# Side-chain choices in a nanobody against a bacterial repressor

The target is a putative transcriptional repressor from bacteria.

Target sequence: MKYRNIRSIREDNDITQQQMAKLLNVSQNTYSQYETGKIEWTATALIKIADYFDVSVDYLLDRKKNKN

Starting nanobody, numbered sequentially along the chain: EVQLVESGGGVVQPGGSLRLSCAASGFSLFHTQAYWYRQAAGIERELIASISYLGRTKYVDSVKGRFTISRDNSENTMYLQMNSLRAEDTGLYYCAKLNIDVIVPRGERTDDSLVWGQGTLVTVSS

Computed backbone of the complex, before any changes:
């Protein structure tokens, strides 16, 4: 499963996949597999990303609040 | 190259207002996590206001209701509107953003985890 907001938040902040991999303590190849949807995100990885950017895990998973 | 330049500081009487500017270059300030800090003489810099990726603003209690952070994407500039100024607001005011070259978890951040401007002096006196 690909999550649009995870890639967008990284790119909007000019952060490389290698830099995100350092945040998560994984290889850049593993991070790429998360972002492309080849492997599923762990809860620990999502919490680290959410805390770093001060956003909710729901936002990262494209689970918008119903405000359309 | 990433740079932040503060301006708008000066001398003002108690009860007065100032608007500080933080001009950004080398990156887009829109969506960037950014901060205002201040430093009074003999005290460490303290965080006073922040604006998040999604535009959520936060303030310390001592400035809530008096200070407003905002940003203007067309000017690539962040602002701090300071109203009802008091003598204890005197200090050197810095803007800052996350330093992506030192990417660490939020709880492990230090001064090196941010990119700082040079500061602008605000003096509130009679």
């Amino acid at each position: 499963m690909k999550y649009r907001n995870i890639r967008s938040i990284r790119e909007d902040n000019d952060i490389t996949q290698q830099q995100m991999a350092k945040l998560l303590n994984v290889s850049q190849n593993t991070y790429s597999q998360y972002e492309t949807g080849k492997i599923e995100w762990t809860a620990t990885a999502l919490i680290k990303i959410a805390d770093y950017f001060d956003v909710s895990v729901d936002y990262l998973l494209d689970r918008k609040k119903n405000k359309n | 190259e990433v740079q932040l330049v503060e301006s708008g500081g000066g001398v003002v009487q108690p009860g007065g207002s100032l608007r500080l500017s933080c001009a950004a270059s080398g990156f887009s300030l829109f969506h960037t996590q950014a901060y205002w800090y201040r430093q009074a003489a003999g005290i460490e810099r303290e965080l006073i206001a922040s604006i998040s990726y999604l535009g959520r603003t936060k303030y310390v209690d001592s400035v809530k209701g008096r200070f407003t952070i905002s940003r203007d994407n067309s000017e690539n500039t962040m602002y701090l509107q300071m109203n009802s100024l008091r003598a204890e607001d005197t200090g050197l005011y810095y803007c800052a953003k996350l330093n992506i070259d030192v990417i660490v978890p939020r709880g492990e951040r230090t001064d090196d985890s941010l990119v700082w401007g040079q500061g602008t002096l605000v003096t509130v006196s009679s």

All structures and binding effects described here are predicted by computation rather than measured at the bench.

## CDR2 and the base of CDR3

The first step, Y53→M in the nanobody's CDR2, gives a poorer predicted binder. The tyrosine lies against target I9, D12 and Y59 and forms a hydrogen bond to D12. Methionine has neither the flat ring nor the hydroxyl, which may be why the variant has no reliable binding pose. The starting design remains the incumbent, the best design so far, on which the next substitution is made.

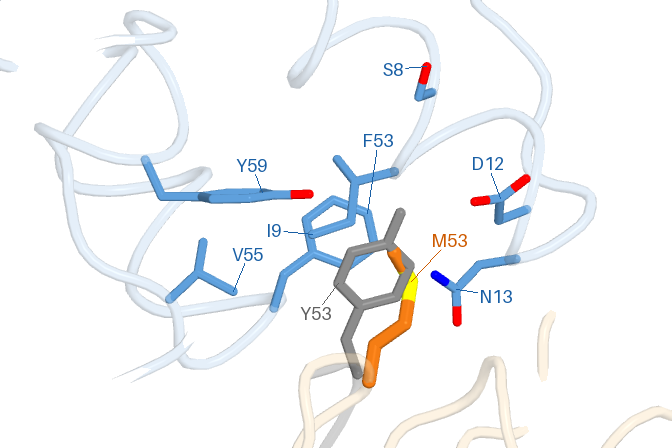
Y53→M is shown near target I9, D12 and Y59, with the old side chain gray, the new one orange and target residues blue. These views use one predicted model apiece and draw its polar contacts as dashes; some don't hold up in repeat predictions, and the text doesn't count them.

L98→I, at the base of CDR3, comes out behind in the prediction and is discarded. Leucine rests on target Y52, whereas the isoleucine variant cannot be placed with confidence. The two residues are isomers, so the result points to shape: isoleucine branches closer to the backbone and may meet the aromatic ring less snugly.

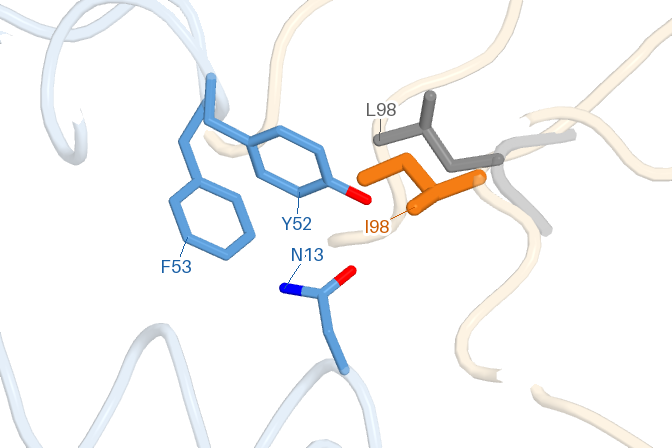
L98→I is shown with target N13, Y52 and F53.

## The middle of CDR3

With V104→Y, the nanobody is predicted to bind far worse. Valine only grazes target L23 and Y52, yet the model becomes uncertain once tyrosine replaces it. Such faint contacts do not explain so large a loss. Valine stays.

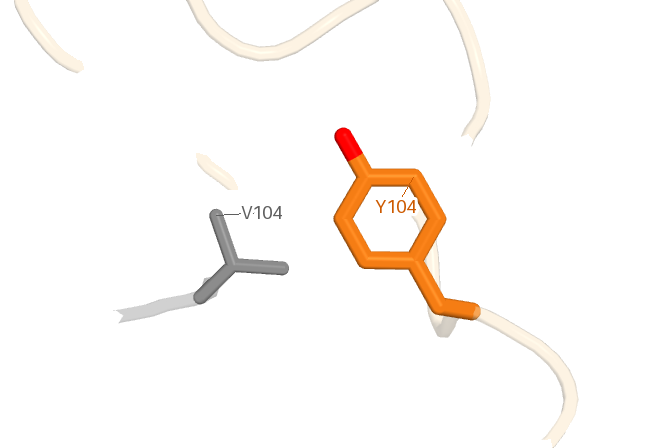
V104→Y is overlaid on the incumbent's pose, with no target residue near enough to draw.

I103→H underperforms severely in silico and is dropped. Isoleucine nestles among target Q19, L23 and Y52, a helical surface that offers a leucine and an aromatic ring for nonpolar packing. The histidine variant finds no convincing pose, plausibly because a flat, polar ring suits this patch poorly.

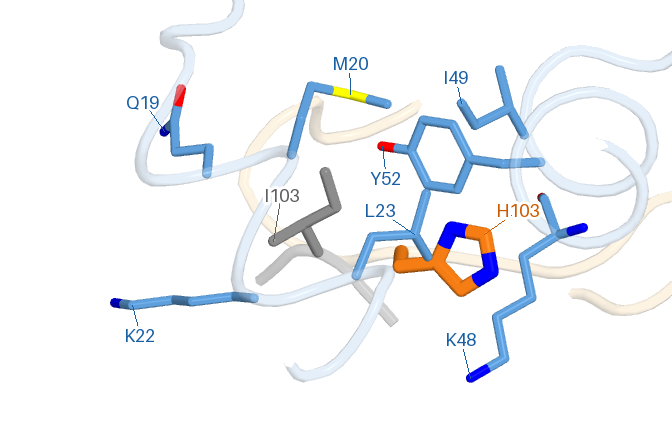
I103→H is overlaid on the incumbent's pose among target residues including Q19, L23 and Y52.

The next substitution, V104→I, makes a much poorer predicted binder. It adds just a methylene group to a residue that brushes target L23 and Y52, but the complex can no longer be modelled reliably. Since both larger replacements fare badly, the retained valine may help shape the loop where space is limited, though the contacts do not establish this.

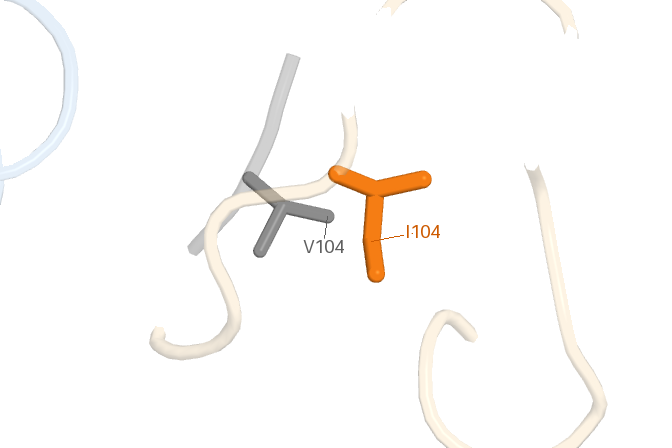
V104→I is superimposed on the incumbent's pose, with no target residue within drawing range.

I100→Y is predicted to stabilize the complex, and the variant becomes the incumbent. Isoleucine touches target D14 and I15, while its backbone forms a hydrogen bond to target Q19. Tyrosine preserves that bond and the I15 contact, trades D14 for packing against target N13 and Y52, and adds a hydrogen bond to N13. Nearby, nanobody I103 gains contact with target K22. A long aromatic side chain with a polar tip appears well matched to this partly polar surface.

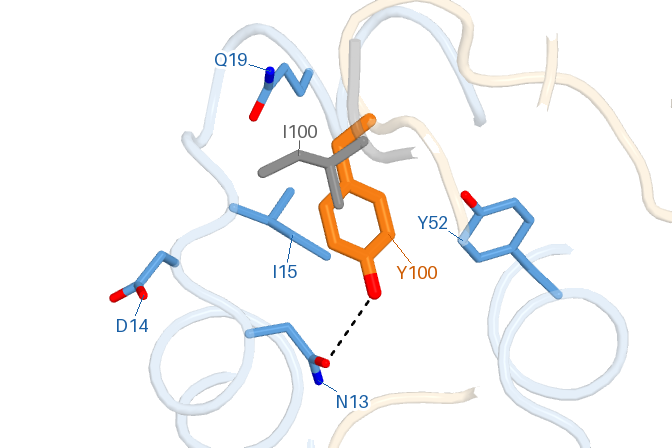
I100→Y is shown with target N13, D14, I15, Q19 and Y52.

## Around target Y52, F53 and D54

The CDR2 pair S52→I + R56→Y is predicted to bind worse and is set aside. At nanobody position 52, isoleucine contacts target D54, as serine does. At position 56, arginine's salt bridge to that aspartate disappears, and tyrosine finds no lasting partner. Either the lost charge pair or a nonpolar group beside a carboxylate could be responsible, and this step cannot separate them.

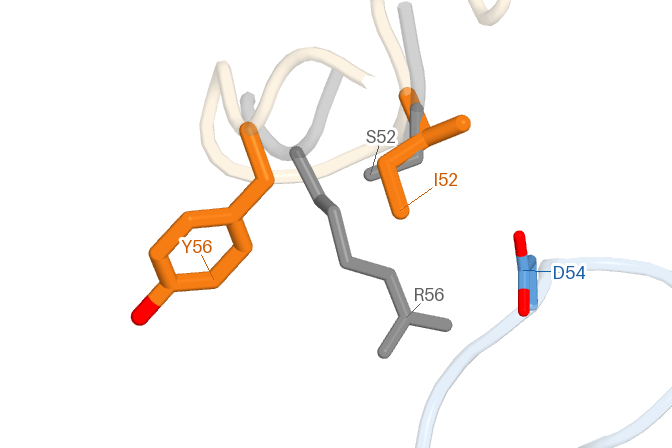
S52→I + R56→Y is shown beside target D54.

R56→G alone comes out about level in the prediction, so arginine is kept. Glycine also gives up the salt bridge to target D54 and makes no stable contact in return. The bridge therefore seems to contribute little, as is common when charged groups can interact with water instead, and its loss alone is unlikely to explain the previous step.

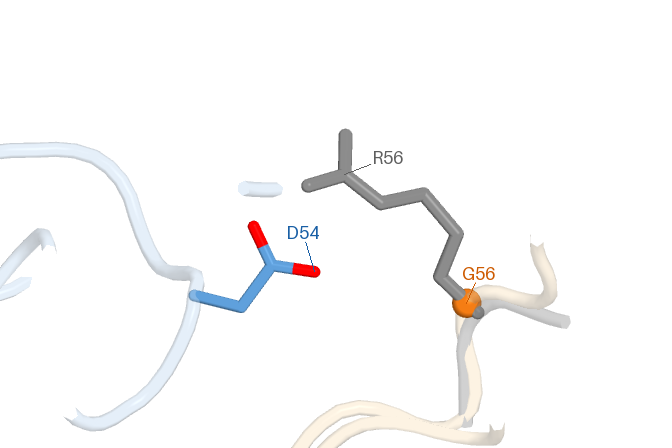
R56→G is shown beside target D54.

In CDR3, I103→Y is predicted to destabilize the complex greatly and is rejected. Isoleucine now fits against target Q19, K22, L23 and Y52, while the tyrosine variant has no dependable pose. Together with the histidine result, this suggests that the site prefers an aliphatic side chain to a rigid ring bearing polar atoms.

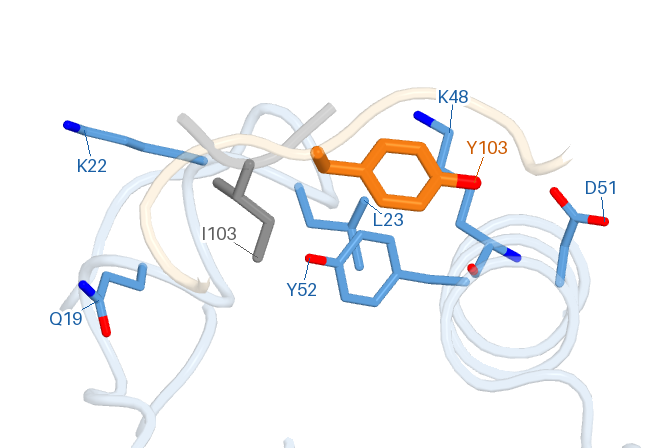
I103→Y is overlaid on the incumbent's pose near target Q19, K22, L23 and Y52.

Q33→N, in CDR1, outperforms the incumbent in silico and takes its place. Glutamine forms a hydrogen bond to the backbone of target Y52 and leans on target F53. Asparagine keeps that packing but bonds to the backbone of F53 instead. The amide is the same on a chain one carbon shorter, so the gain may reflect better geometry or less flexibility to lose on binding.

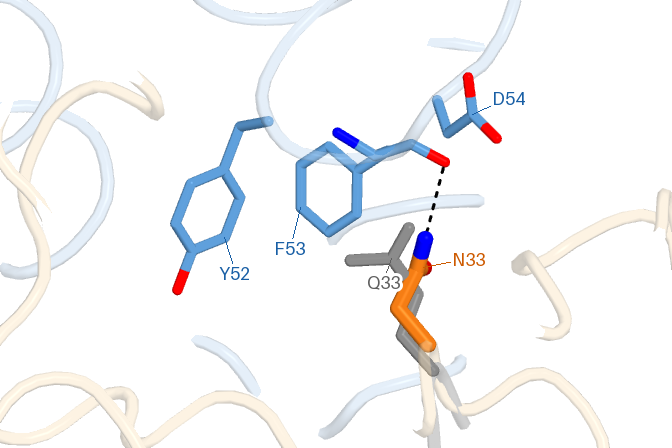
Q33→N is shown with target Y52, F53 and D54.

## The rim of the interface

R56→N leaves predicted binding essentially unchanged and is not adopted. In the present incumbent, this CDR2 arginine has no persistent contact with the target, and asparagine only skims the target's loop residues D54, K67 and N68. Neither side chain appears to bear much load.

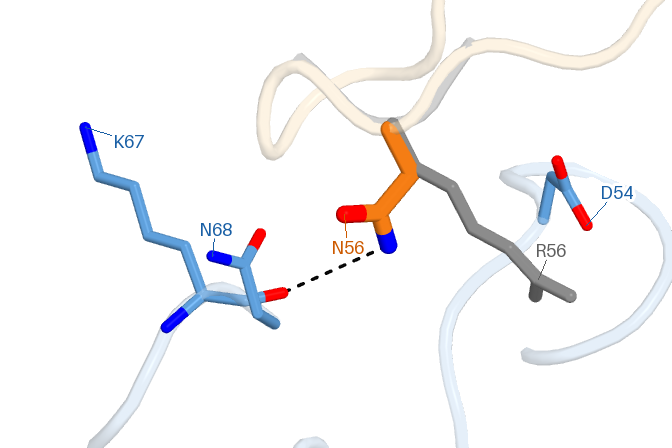
R56→N is shown with target D54, K67 and N68.

The CDR1 substitution T32→L yields a poorer predicted binder, so threonine remains. Both residues make only glancing contact with target N13, which leaves the loss unexplained at the interface. A small polar residue may simply suit the loop's own structure better.

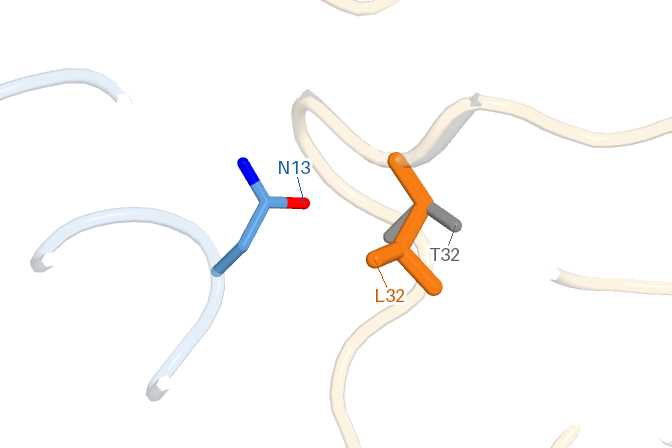
T32→L is shown beside target N13.

## Packing against the target's helices

L98→M comes out far behind in the prediction. Leucine sits against target Y52, but with methionine no trustworthy arrangement of the complex emerges. Isoleucine and methionine are both hydrophobic and close to leucine in size, so this CDR3 position seems to depend on leucine's particular branching. Leucine is retained.

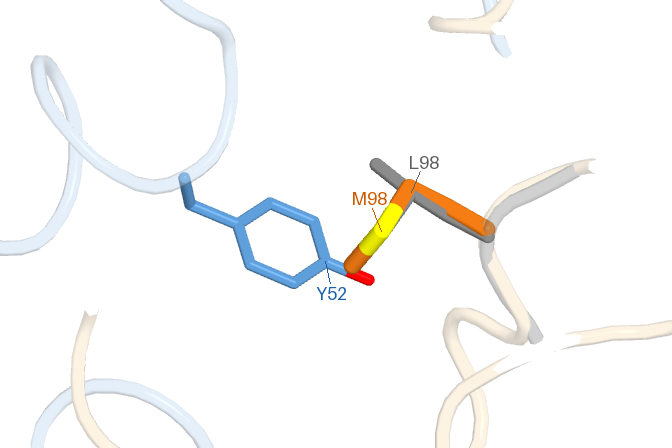
L98→M is overlaid on the incumbent's pose beside target Y52.

I103→Y, now made in the design carrying N33, is again predicted to bind far worse. Isoleucine's packing against target Q19, K22, L23 and Y52 gives way to an uncertain pose. The change in CDR1 evidently does not make a ring acceptable here, and the incumbent stands.

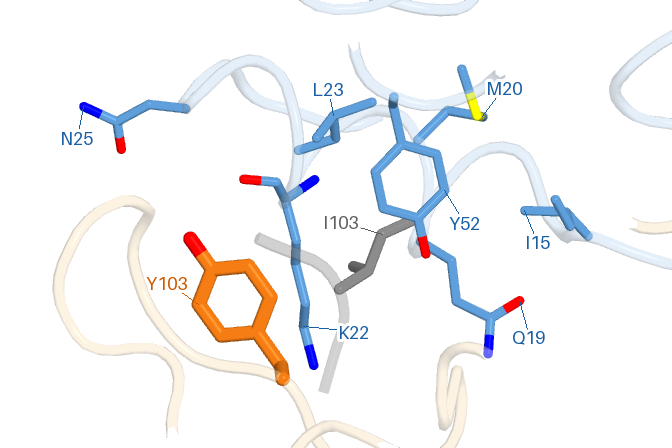
I103→Y is superimposed on the incumbent's pose near target I15, Q19, K22, L23 and Y52.

Y53→R + N99→S, spanning CDR2 and CDR3, underperforms by a wide margin in silico and is discarded. In the incumbent, nanobody Y53 covers target I9, D12 and Y59 and bonds to D12, while N99 scarcely reaches target Y52. Arginine could in principle pair with D12, but the variant cannot be positioned reliably. Loss of the aromatic ring would fit the earlier methionine result, although N99→S may share the blame.

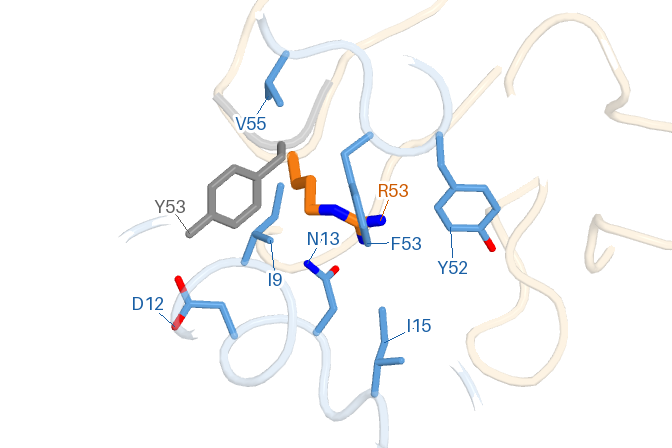
Y53→R is overlaid on the incumbent's pose near target I9, D12, N13 and V55.

## CDR2 and the target's loops

S52→N + V102→N gives a better predicted binder, and both substitutions pass into the new incumbent. Where serine merely rests against target D54, the new CDR2 asparagine forms a hydrogen bond to its backbone. Position 102, in CDR3, has no sustained target contact before or after. The added bond is an attractive explanation, but a polar residue at 102 might also benefit the loop, and neither substitution is tested alone.

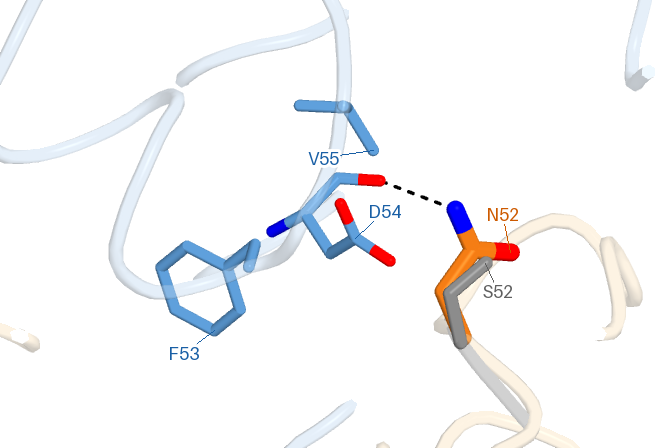
S52→N is shown with target F53, D54 and V55.

Repeating R56→N in this background makes no appreciable difference to the prediction. Arginine here lies against target N68, and asparagine holds no steady contact. That packing appears as dispensable as the earlier salt bridge, but with nothing gained, arginine stays.

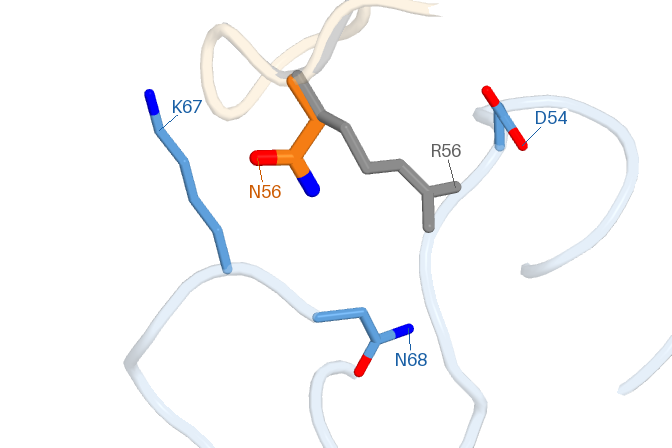
R56→N is shown near target D54, K67 and N68.

R56→N + K58→R performs on a par with the incumbent in silico and is not carried forward. Nanobody position 56 exchanges its contact with target N68 for a light touch on target K67. At position 58, arginine maintains lysine's salt bridge to target D54 and adds some packing there. The preserved positive charge is consistent with the neutral result.

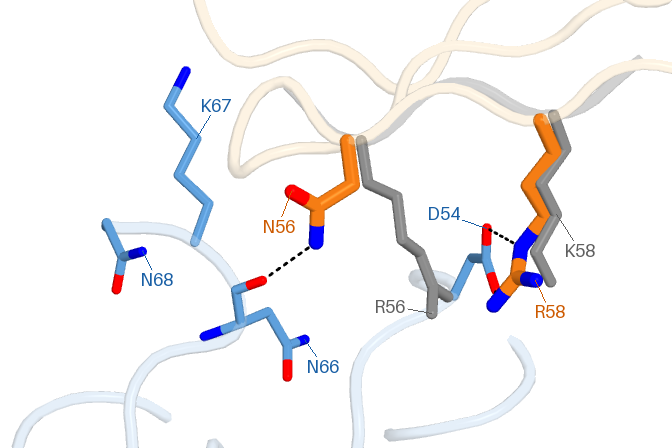
R56→N + K58→R is shown with target D54, N66, K67 and N68.

## CDR3 beside target N13 and I15

Y100→V is predicted to destabilize the complex, so tyrosine is kept. Valine still touches target I15, and the backbone hydrogen bond to target Q19 survives. However, the bond to target N13 and the packing against N13 and Y52 are lost, and a new contact between nanobody I103 and target I15 does not compensate. Like isoleucine, valine probably lacks the reach and polar tip that this site rewards.

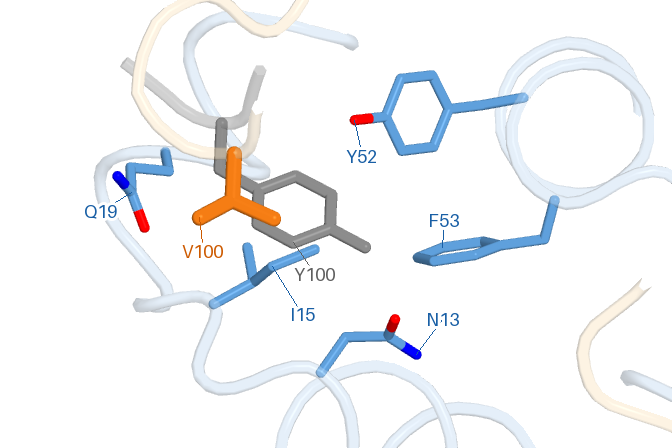
Y100→V is shown with target N13, I15, Q19, Y52 and F53.

## The interface as a whole

The best design of the series carries Q33→N + S52→N + I100→Y + V102→N. It is a far better predicted binder than the starting nanobody, and its interface is modelled with confidence.

Final sequence: EVQLVESGGGVVQPGGSLRLSCAASGFSLFHTNAYWYRQAAGIERELIASINYLGRTKYVDSVKGRFTISRDNSENTMYLQMNSLRAEDTGLYYCAKLNYDNIVPRGERTDDSLVWGQGTLVTVSS

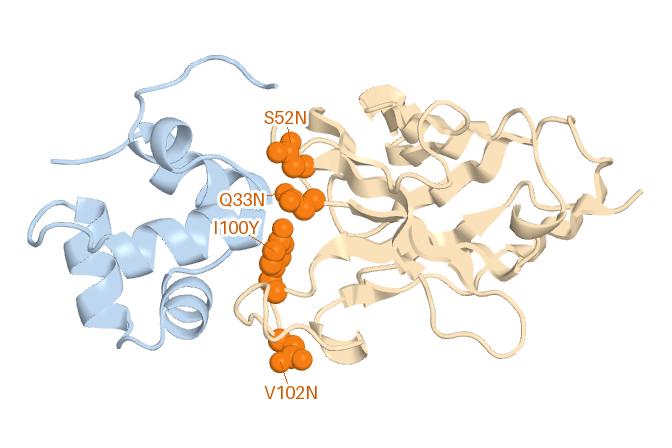
The final complex is shown with the target pale blue, the nanobody pale orange and the side chains that differ from the start as orange spheres.

The predictions favor a binder that fits closely against the target's helices, especially around target Y52. In CDR3, this means leucine at 98, an aliphatic isoleucine at 103 against target Q19, K22, L23 and Y52, and tyrosine at 100 to span target N13, I15 and Y52. In CDR2, tyrosine at 53 similarly combines ring packing with a hydrogen bond, here to target D12. Nanobody H31, L54, D101, P105, R106 and R109 also contact the target, but their importance is untested.

Along the backbone of target F53 and D54, the predictions favor short amides: asparagine at nanobody position 33 and probably at 52, whose benefit is seen only together with N102. Either lysine or arginine at nanobody position 58 can pair with target D54, and position 56 accepts arginine, glycine or asparagine about equally.

The changes to avoid in the nanobody, according to the predictions, are polar rings at 103, aliphatic residues at 100, loss of the tyrosine at 53 and even conservative replacements of L98. Enlarging V104 or T32 is also unfavorable, a reminder that a residue with little target contact is not necessarily free to vary.